# Side-chain requirements of a minibinder against an EthD family reductase

A protein surface that mixes nonpolar side chains with charged ones poses a double problem: a binder must exclude water from the former while leaving the latter solvated or paired. The site considered here, formed by helices, strands and loops of an EthD family reductase from unclassified Cyanobacteriota, is such a surface. All structures and outcomes below are computed predictions, and none has been tested experimentally.

Target sequence, possibly one domain of the protein: MTVSFFAIYKVPADKAVFDAHYFGTHRQLAQAIPGLLDYRINRVVASQMGESDLHMIVELVFESHSALKAAMASPQAKVAAQDVLKFGGEVVRFYVTEPASGPVI

Starting minibinder, 88 residues: SLVDLVLKIIEIGDKAPPENRREFGFRAIKLAKKLAEEHGEAGERALNPIMAYIIFNIPDEDLRELAKRLRKAGYTDEAREIERMLSQ

Modelled complex:
Amino acid sequence: MTVSFFAIYKVPADKAVFDAHYFGTHRQLAQAIPGLLDYRINRVVASQMGESDLHMIVELVFESHSALKAAMASPQAKVAAQDVLKFGGEVVRFYVTEPASGPVI
Amino acid sequence: SLVDLVLKIIEIGDKAPPENRREFGFRAIKLAKKLAEEHGEAGERALNPIMAYIIFNIPDEDLRELAKRLRKAGYTDEAREIERMLSQ
């Protein structure tokens, strides 16, 4: 059962500056995190009912909670976390998720 | 800024010797909750990366004792989050 670490970003003060740093620097740092099964970067392009308060939804996929914990404790994850706080700390929130199946008891 | 403070807290945690990890975790959470109370959404946003740092960078033995201390001090939501991640 895979688990995911999400970084979800609200609209930053300057989208162009945010995107330039994310794709020019941060993506490479996040890609270095050990144990990644998948790295999904989703730019929010519509909210159906007007402007979205969200800018970008990023998912890092790992094979287990144990793998996620080891990855997040790595030197590479520390570098990535420090970078995201510097360019996106005012708009980012982190989540850990696991697959849900039917009604949650 | 609150972001600069979060980065400083993380730097202190990275340099904390093993015997100081429980006290560091407790003081960091206490400060983060104070920031949440004083700064609204910006403060709540700062709590999130601080909690993530503690959960992923403090050994499980110390996290168990930290959670017990947090419950006794009334930080029950934070204790529950740590306990949830420990049970994974």
């Amino acid at each position: 059962m895979t688990v995911s670490f999400f970084a979800i970003y609200k609209v930053p003060a300057d989208k162009a500056v945010f995107d330039a740093h994310y794709f020019g620097t941060h993506r490479q740092l996040a890609q270095a995190i050990p144990g990644l099964l998948d790295y999904r970067i989703n730019r929010v392009v519509a909210s159906q009912m007007g402007e979205s308060d969200l800018h970008m939804i990023v998912e890092l996929v790992f094979e287990s909670h144990s793998a996620l914990k080891a990855a997040m404790a790595s030197p590479q994850a520390k570098v990535a976390a420090q970078d995201v706080l510097k360019f996106g700390g005012e708009v980012v929130r982190f989540y850990v998720t696991e697959p849900a199946s039917g009604p949650v008891i | 800024s609150l972001v600069d403070l979060v980065l400083k807290i993380i730097e202190i945690g990275d340099k904390a010797p093993p015997e100081n990890r429980r006290e560091f975790g407790f003081r960091a959470i206490k400060l983060a909750k104070k920031l949440a109370e004083e700064h609204g959404e910006a403060g709540e946003r700062a709590l999130n990366p601080i909690m993530a740092y503690i959960i992923f960078n403090i050994p499980d033995e110390d996290l168990r004792e930290l959670a017990k201390r947090l419950r006794k001090a009334g930080y029950t939501d934070e204790a529950r989050e740590i306990e949830r991640m420990l049970s994974q």

Substitutions are always in the binder, and the residues they contact belong to the target. Each variant is made from, and compared with, the incumbent, meaning the best design so far.

## 1. Positions 30 and 88

Arginine replaces Lys30, which has no steady target contact, and asparagine replaces Gln88, a loop residue hydrogen-bonded to His65. Predicted binding is essentially unchanged, and the starting design remains the incumbent. Arg30 also lacks steady contact, while the shorter Asn88 touches His65 without the hydrogen bond, suggesting that this bond is dispensable.

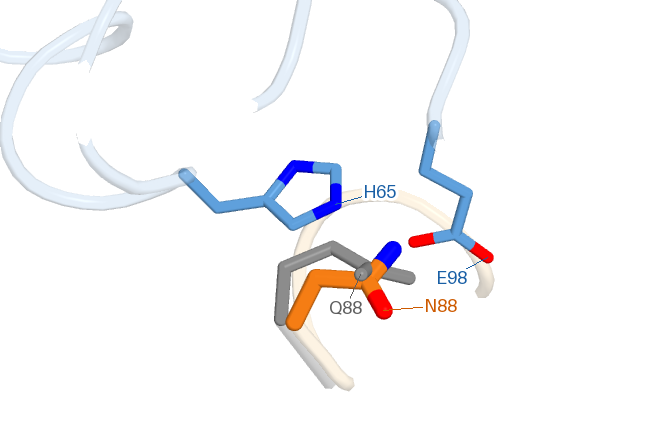
Asparagine in place of Gln88 near target His65 and Glu98, with the old side chain gray, the new one orange and target residues blue, as in all close-ups. Dashes in these pictures mark polar contacts in a single prediction; only those that persist from model to model count as bonds in the text.

## 2. Positions 45 and 55

This variant has lysine in place of Arg45 and leucine in place of Ile55, both in helix 3. Arg45 hydrogen-bonds to the target backbone at Glu90, Val91 and Val92, despite the nearby positive Lys10 and Arg93; Ile55 grazes Lys69. The pair is strongly disfavored by the calculation, and no reliable binding mode emerges. Lysine's single amino group may be unable to span the backbone carbonyls as guanidinium can.

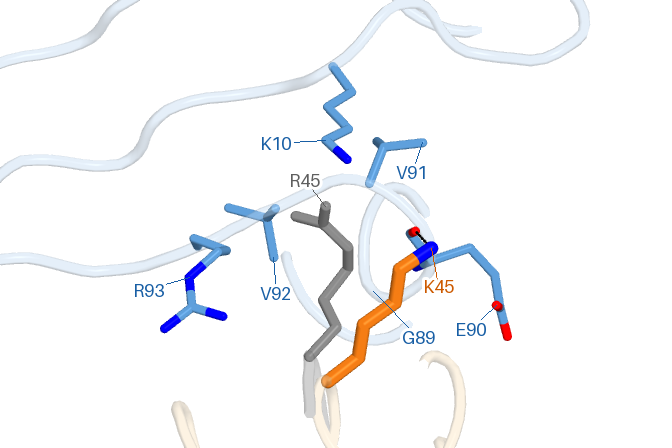
Lysine in place of Arg45, with target Lys10 and Gly89 through Arg93.

## 3. Positions 6 and 41

Phenylalanine replaces Val6, which brushes Leu85 from helix 1, and alanine replaces Glu41, the helix 3 salt-bridge partner of Lys10. Predicted binding is sharply reduced, and the binder's placement becomes uncertain. Loss of the charge pair, crowding by the ring, or both could be responsible.

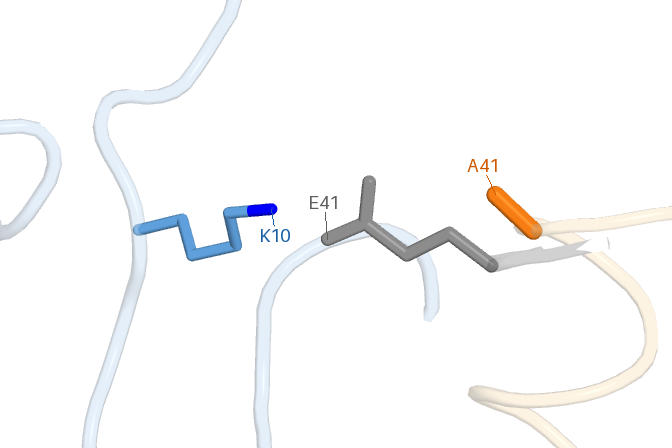
Alanine in place of Glu41, with target Lys10.

## 4. Positions 56 and 88

Phe56, in helix 3, rests against Phe5, Leu68, Lys69, Met72 and Val96. It becomes isoleucine, while tyrosine takes the place of Gln88 beside His65. The variant ranks far worse and has no dependable pose. A β-branched side chain probably covers this largely nonpolar patch less well than a flat ring, although Tyr88 may contribute.

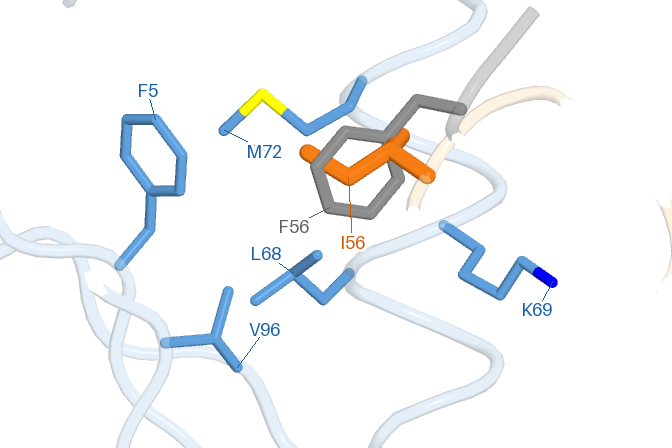
Isoleucine in place of Phe56, with target Phe5, Leu68, Lys69, Met72 and Val96.

## 5. Positions 3 and 60

Alanine replaces Val3, which meets Gly89 and Glu90 from helix 1, and glutamate replaces Asp60, which pairs with Lys69 from helix 4. Together they are predicted to diminish binding. Glu60 keeps the salt bridge, but Ala3 reaches only Gly89, and binder Arg45 loses its hydrogen bond to Val92. Looser packing along this target loop is a plausible cause.

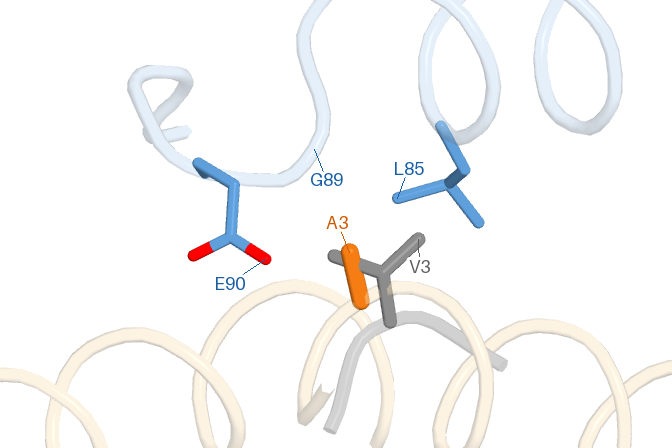
Alanine in place of Val3, with target Leu85, Gly89 and Glu90.

## 6. Positions 10 and 56

Valine stands in place of Ile10, a helix 1 residue in slight contact with Leu85, and methionine in place of Phe56 on the nonpolar patch. The calculation heavily disfavors the combination and cannot place the binder with confidence. Both substitutions remove nonpolar bulk, and flexible methionine may be a poor stand-in for a rigid ring.

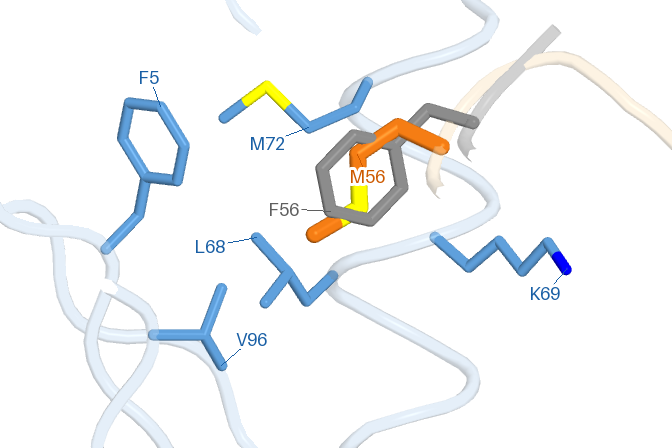
Methionine in place of Phe56, with target Phe5, Leu68, Lys69, Met72 and Val96.

## 7. Positions 41 and 55

Glutamine replaces Glu41, the partner of Lys10, and leucine again replaces Ile55 at the edge of Lys69. This variant ranks worse. Leu55 grazes Lys69 as before, whereas neutral Gln41 makes no steady contact, pointing to the lost salt bridge. Because a pose survives with Leu55, suspicion in variant 2 falls more heavily on Lys45.

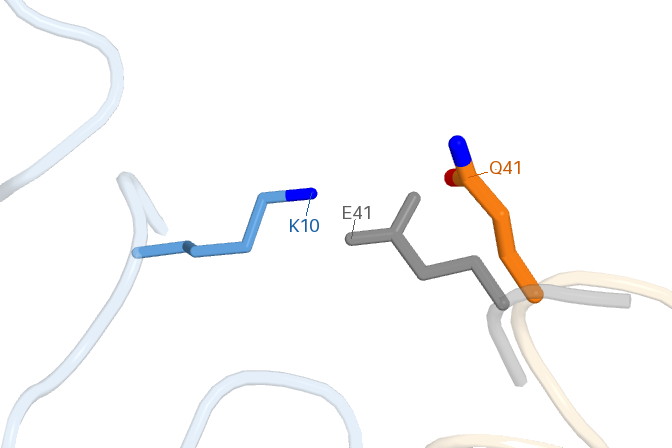
Glutamine in place of Glu41, with target Lys10.

## 8. Positions 41 and 56

Here leucine replaces Glu41, opposite Lys10, and serine replaces Phe56, opposite Phe5 and Met72. Predicted binding is greatly reduced, with no trustworthy arrangement of the complex. The chemistry appears mismatched at both sites: a hydrocarbon cannot pair with lysine, and a small hydroxyl side chain cannot cover a nonpolar patch.

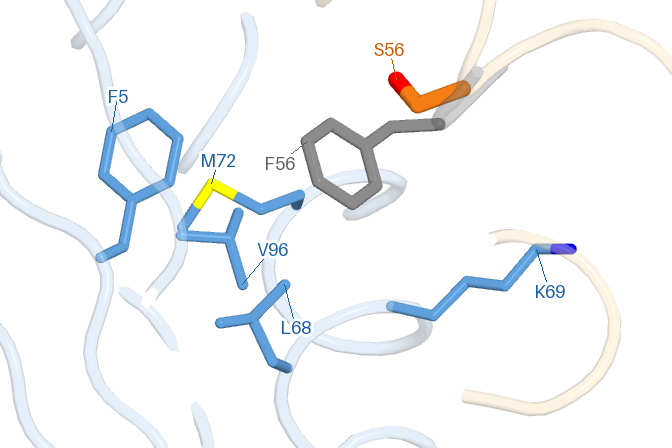
Serine in place of Phe56, laid onto the earlier design's pose, with target Phe5, Leu68, Lys69, Met72 and Val96.

## 9. Positions 3 and 44

Tyrosine replaces Val3, beside Gly89 and Glu90, and aspartate replaces Glu44, which lightly touches Arg93 from helix 3. The result ranks far worse, and its pose is unresolved. Tyrosine may be too large to sit against the loop, and aspartate's lower helix propensity could add to the cost.

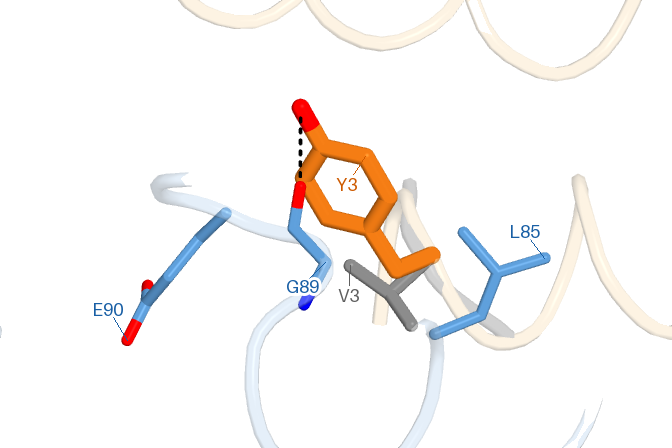
Tyrosine in place of Val3, with target Leu85, Gly89 and Glu90.

## 10. Positions 7 and 57

Leu7, in helix 1, lies against Leu85 and Lys86, while Asn57, in helix 3, skirts Met72, Ala73 and Lys78. They become glutamine and valine, respectively. The pair is predicted to diminish binding severely, leaving no convincing pose. A polar amide probably suits Leu85 poorly, and valine gives up side-chain hydrogen bonding near Lys78.

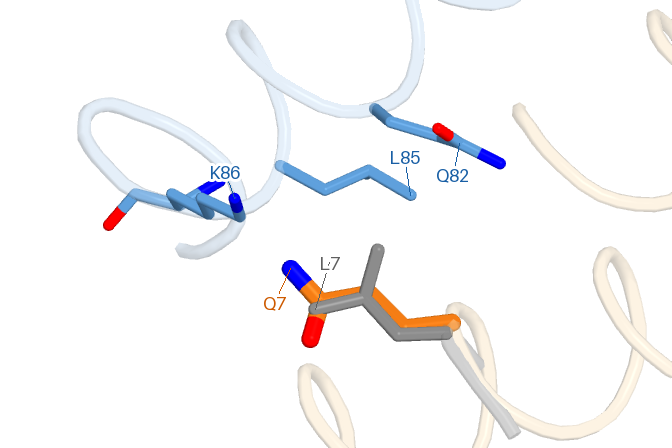
Glutamine in place of Leu7, with target Gln82, Leu85 and Lys86.

## 11. Positions 44 and 88

Arginine replaces Glu44, at the fringe of Arg93, and glutamate replaces Gln88, which hydrogen-bonds to His65. The calculation disfavors this variant. Arg44 has no steady contact, and Glu88 touches His65 without the bond. Since variant 1 tolerates losing that bond, charge is the likelier explanation: Arg44 may be repelled by target Arg93, or Glu88 by target Glu98.

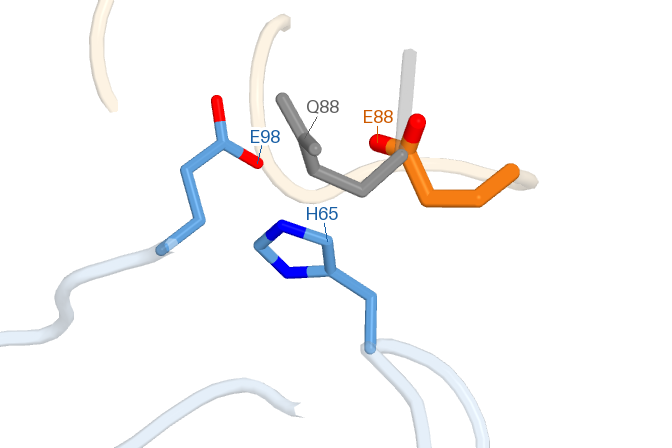
Glutamate in place of Gln88, with target His65 and Glu98.

## 12. Positions 52 and 87

Leucine replaces Ala52 in helix 3, and alanine replaces Ser87 in helix 5; neither original residue steadily contacts the target. Predicted binding is improved, and this variant becomes the incumbent, carrying both substitutions forward. Leu52 reaches Phe5 and Phe94, apparently filling space over the aromatic face of the target's strands. Ala87 makes no steady contact, though it could help by stabilizing its helix.

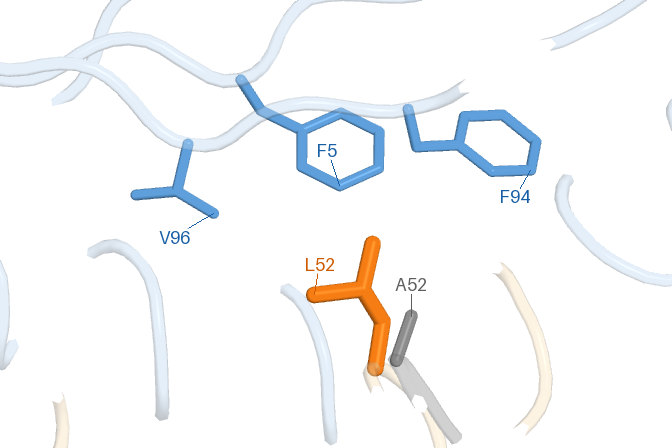
Leucine in place of Ala52, with target Phe5, Phe94 and Val96.

## 13. Positions 14 and 41

Phenylalanine replaces Asp14, which forms a salt bridge from helix 1 to Lys78, and isoleucine replaces Glu41, which forms one to Lys10. The variant ranks far below the new incumbent and lacks a credible pose. Neither replacement can balance a lysine's charge, so the loss of both pairings is the probable cause.

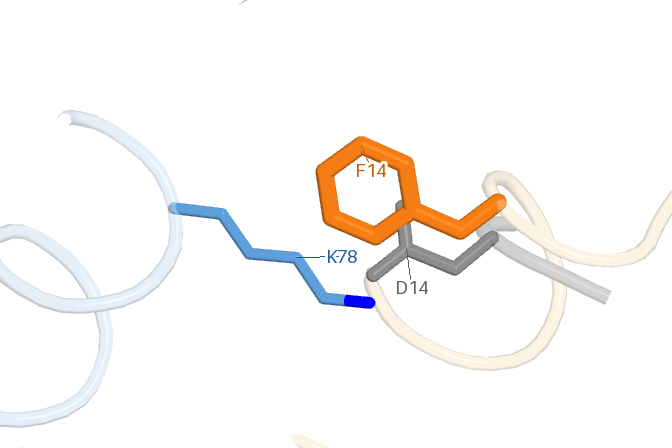
Phenylalanine in place of Asp14, with target Lys78.

## 14. Positions 45 and 56

Methionine replaces Arg45, which grips the backbone from Glu90 to Val92, and glutamate replaces Phe56, here in contact with Phe5, Lys69 and Met72. Predicted binding is much reduced. Met45 lies along Val91, Val92 and Arg93 without the hydrogen bonds. Glu56 bonds to His65 and touches Leu68 and Met72, but leaves Phe5. New hydrogen bonds from the binder backbone at Ile55 and Ile58 to Lys69 seemingly cannot offset the lost backbone grip and aromatic packing.

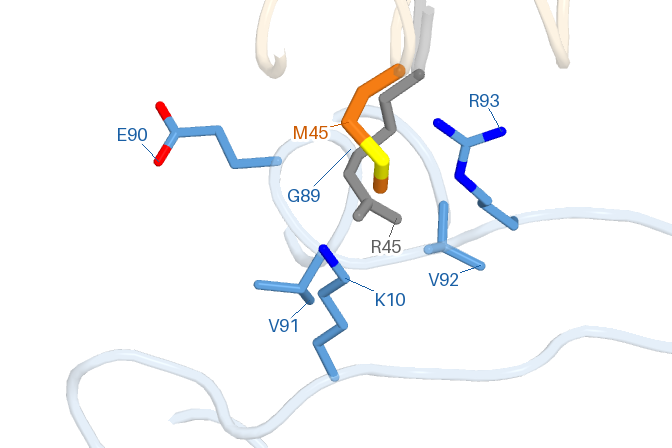
Methionine in place of Arg45, with target Lys10 and Gly89 through Arg93.

## 15. Positions 10 and 32

This variant has methionine in place of Ile10, which only grazes Leu85, and glycine in place of Ala32, a helix 2 residue without steady target contact. The pair is predicted to boost binding, and both substitutions pass into a new incumbent. Met10 settles against Leu85, probably because its longer, unbranched chain reaches further. Gly32 forms no steady contact and its role is unclear; binder Arg45 no longer packs against target Lys10.

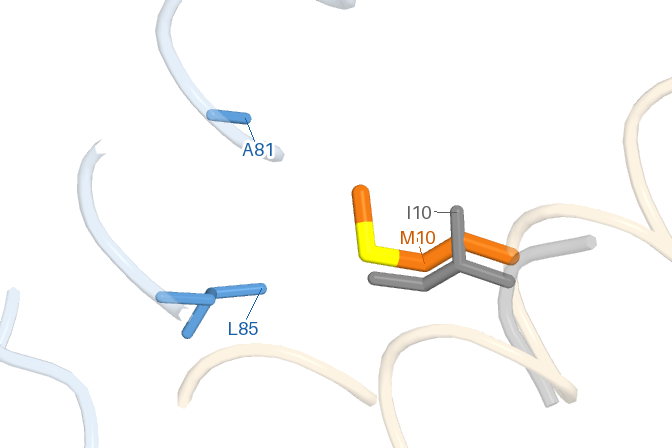
Methionine in place of Ile10, with target Ala81 and Leu85.

## 16. Positions 3 and 56

Leucine replaces Val3, now against Leu85 and Gly89, and tyrosine replaces Phe56, against Phe5, Leu68, Lys69 and Met72. The calculation strongly disfavors the result. Leu3 trades Leu85 for Glu90, and Tyr56 trades Phe5 for Val96. Elsewhere, binder Asn57 loses a hydrogen bond to Lys78, and the packing of binder Arg45 on Val92 and binder Met85 on Val96 disappears. These scattered losses suggest that added bulk at either position shifts the interface.

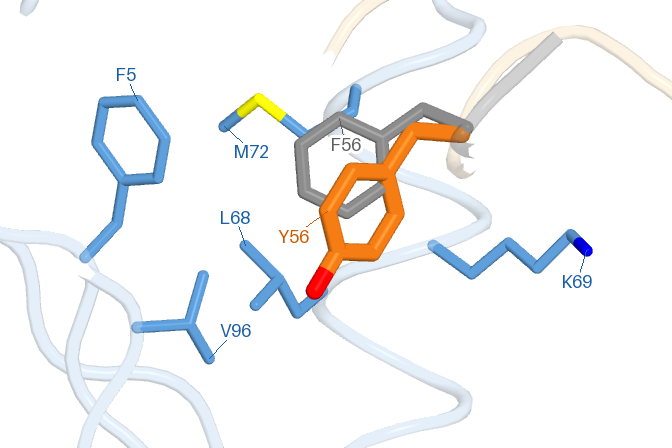
Tyrosine in place of Phe56, with target Phe5, Leu68, Lys69, Met72 and Val96.

## 17. Positions 7 and 41

Glycine replaces Leu7, which contacts Gln82, Leu85 and Lys86, and threonine replaces Glu41, paired with Lys10. The variant ranks worse. Gly7 only brushes Gln82 and Leu85, and Thr41 has no steady partner. Binder Val6 gains contact with Leu85 as binder Pro49 loses it, a rearrangement that appears insufficient to replace the missing leucine and salt bridge.

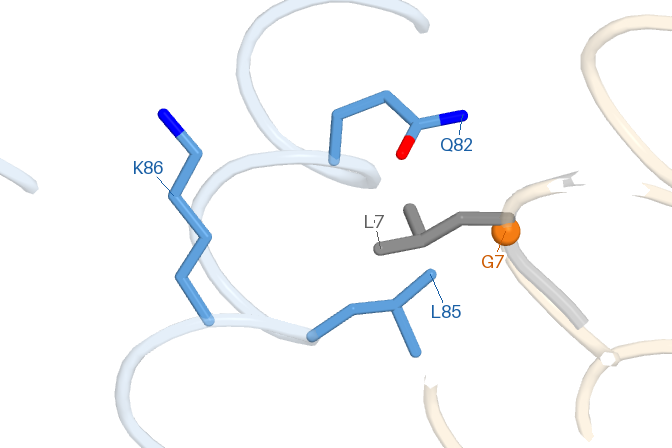
Glycine in place of Leu7, with target Gln82, Leu85 and Lys86.

## What the target asks of a binder

The best design is variant 15, which carries Met10, Gly32, Leu52 and Ala87. It ranks far better than the start, and its interface is predicted with confidence.

Final sequence: SLVDLVLKIMEIGDKAPPENRREFGFRAIKLGKKLAEEHGEAGERALNPIMLYIIFNIPDEDLRELAKRLRKAGYTDEAREIERMLAQ

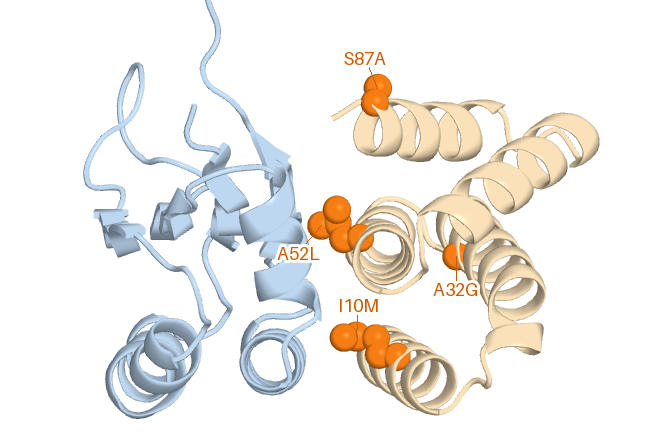
The final complex, with the target pale blue, the binder pale orange and side chains that differ from the start as orange spheres.

Because substitutions come in pairs, preferences at single positions are inferences. The predictions favor close nonpolar packing in two regions. Binder Leu52 and Phe56 cover target Phe5, Phe94, Leu68 and Met72, while binder Val3, Leu7, Met10 and Pro49 gather around target Leu85. Both improvements include a longer hydrophobic side chain where contact was slight or absent. Enlarging an established contact fares differently: every variant altering Val3 or Phe56 ranks worse, whether the replacement is larger or smaller.

Around this packing, the predictions favor arginine at binder position 45 to hydrogen-bond to the target backbone from Glu90 to Val92, and carboxylates at binder positions 14, 41 and 60 facing target Lys78, Lys10 and Lys69. Binder Asn48 and Asn57, bonded to the Phe94 backbone and Lys78, are also retained, whereas the bond from Gln88 to His65 seems optional. The calculations argue against neutralizing Glu41, replacing Arg45 even with lysine, putting polar residues or glycine on the nonpolar patches, and placing like charges near target Arg93 or Glu98 without a compensating interaction.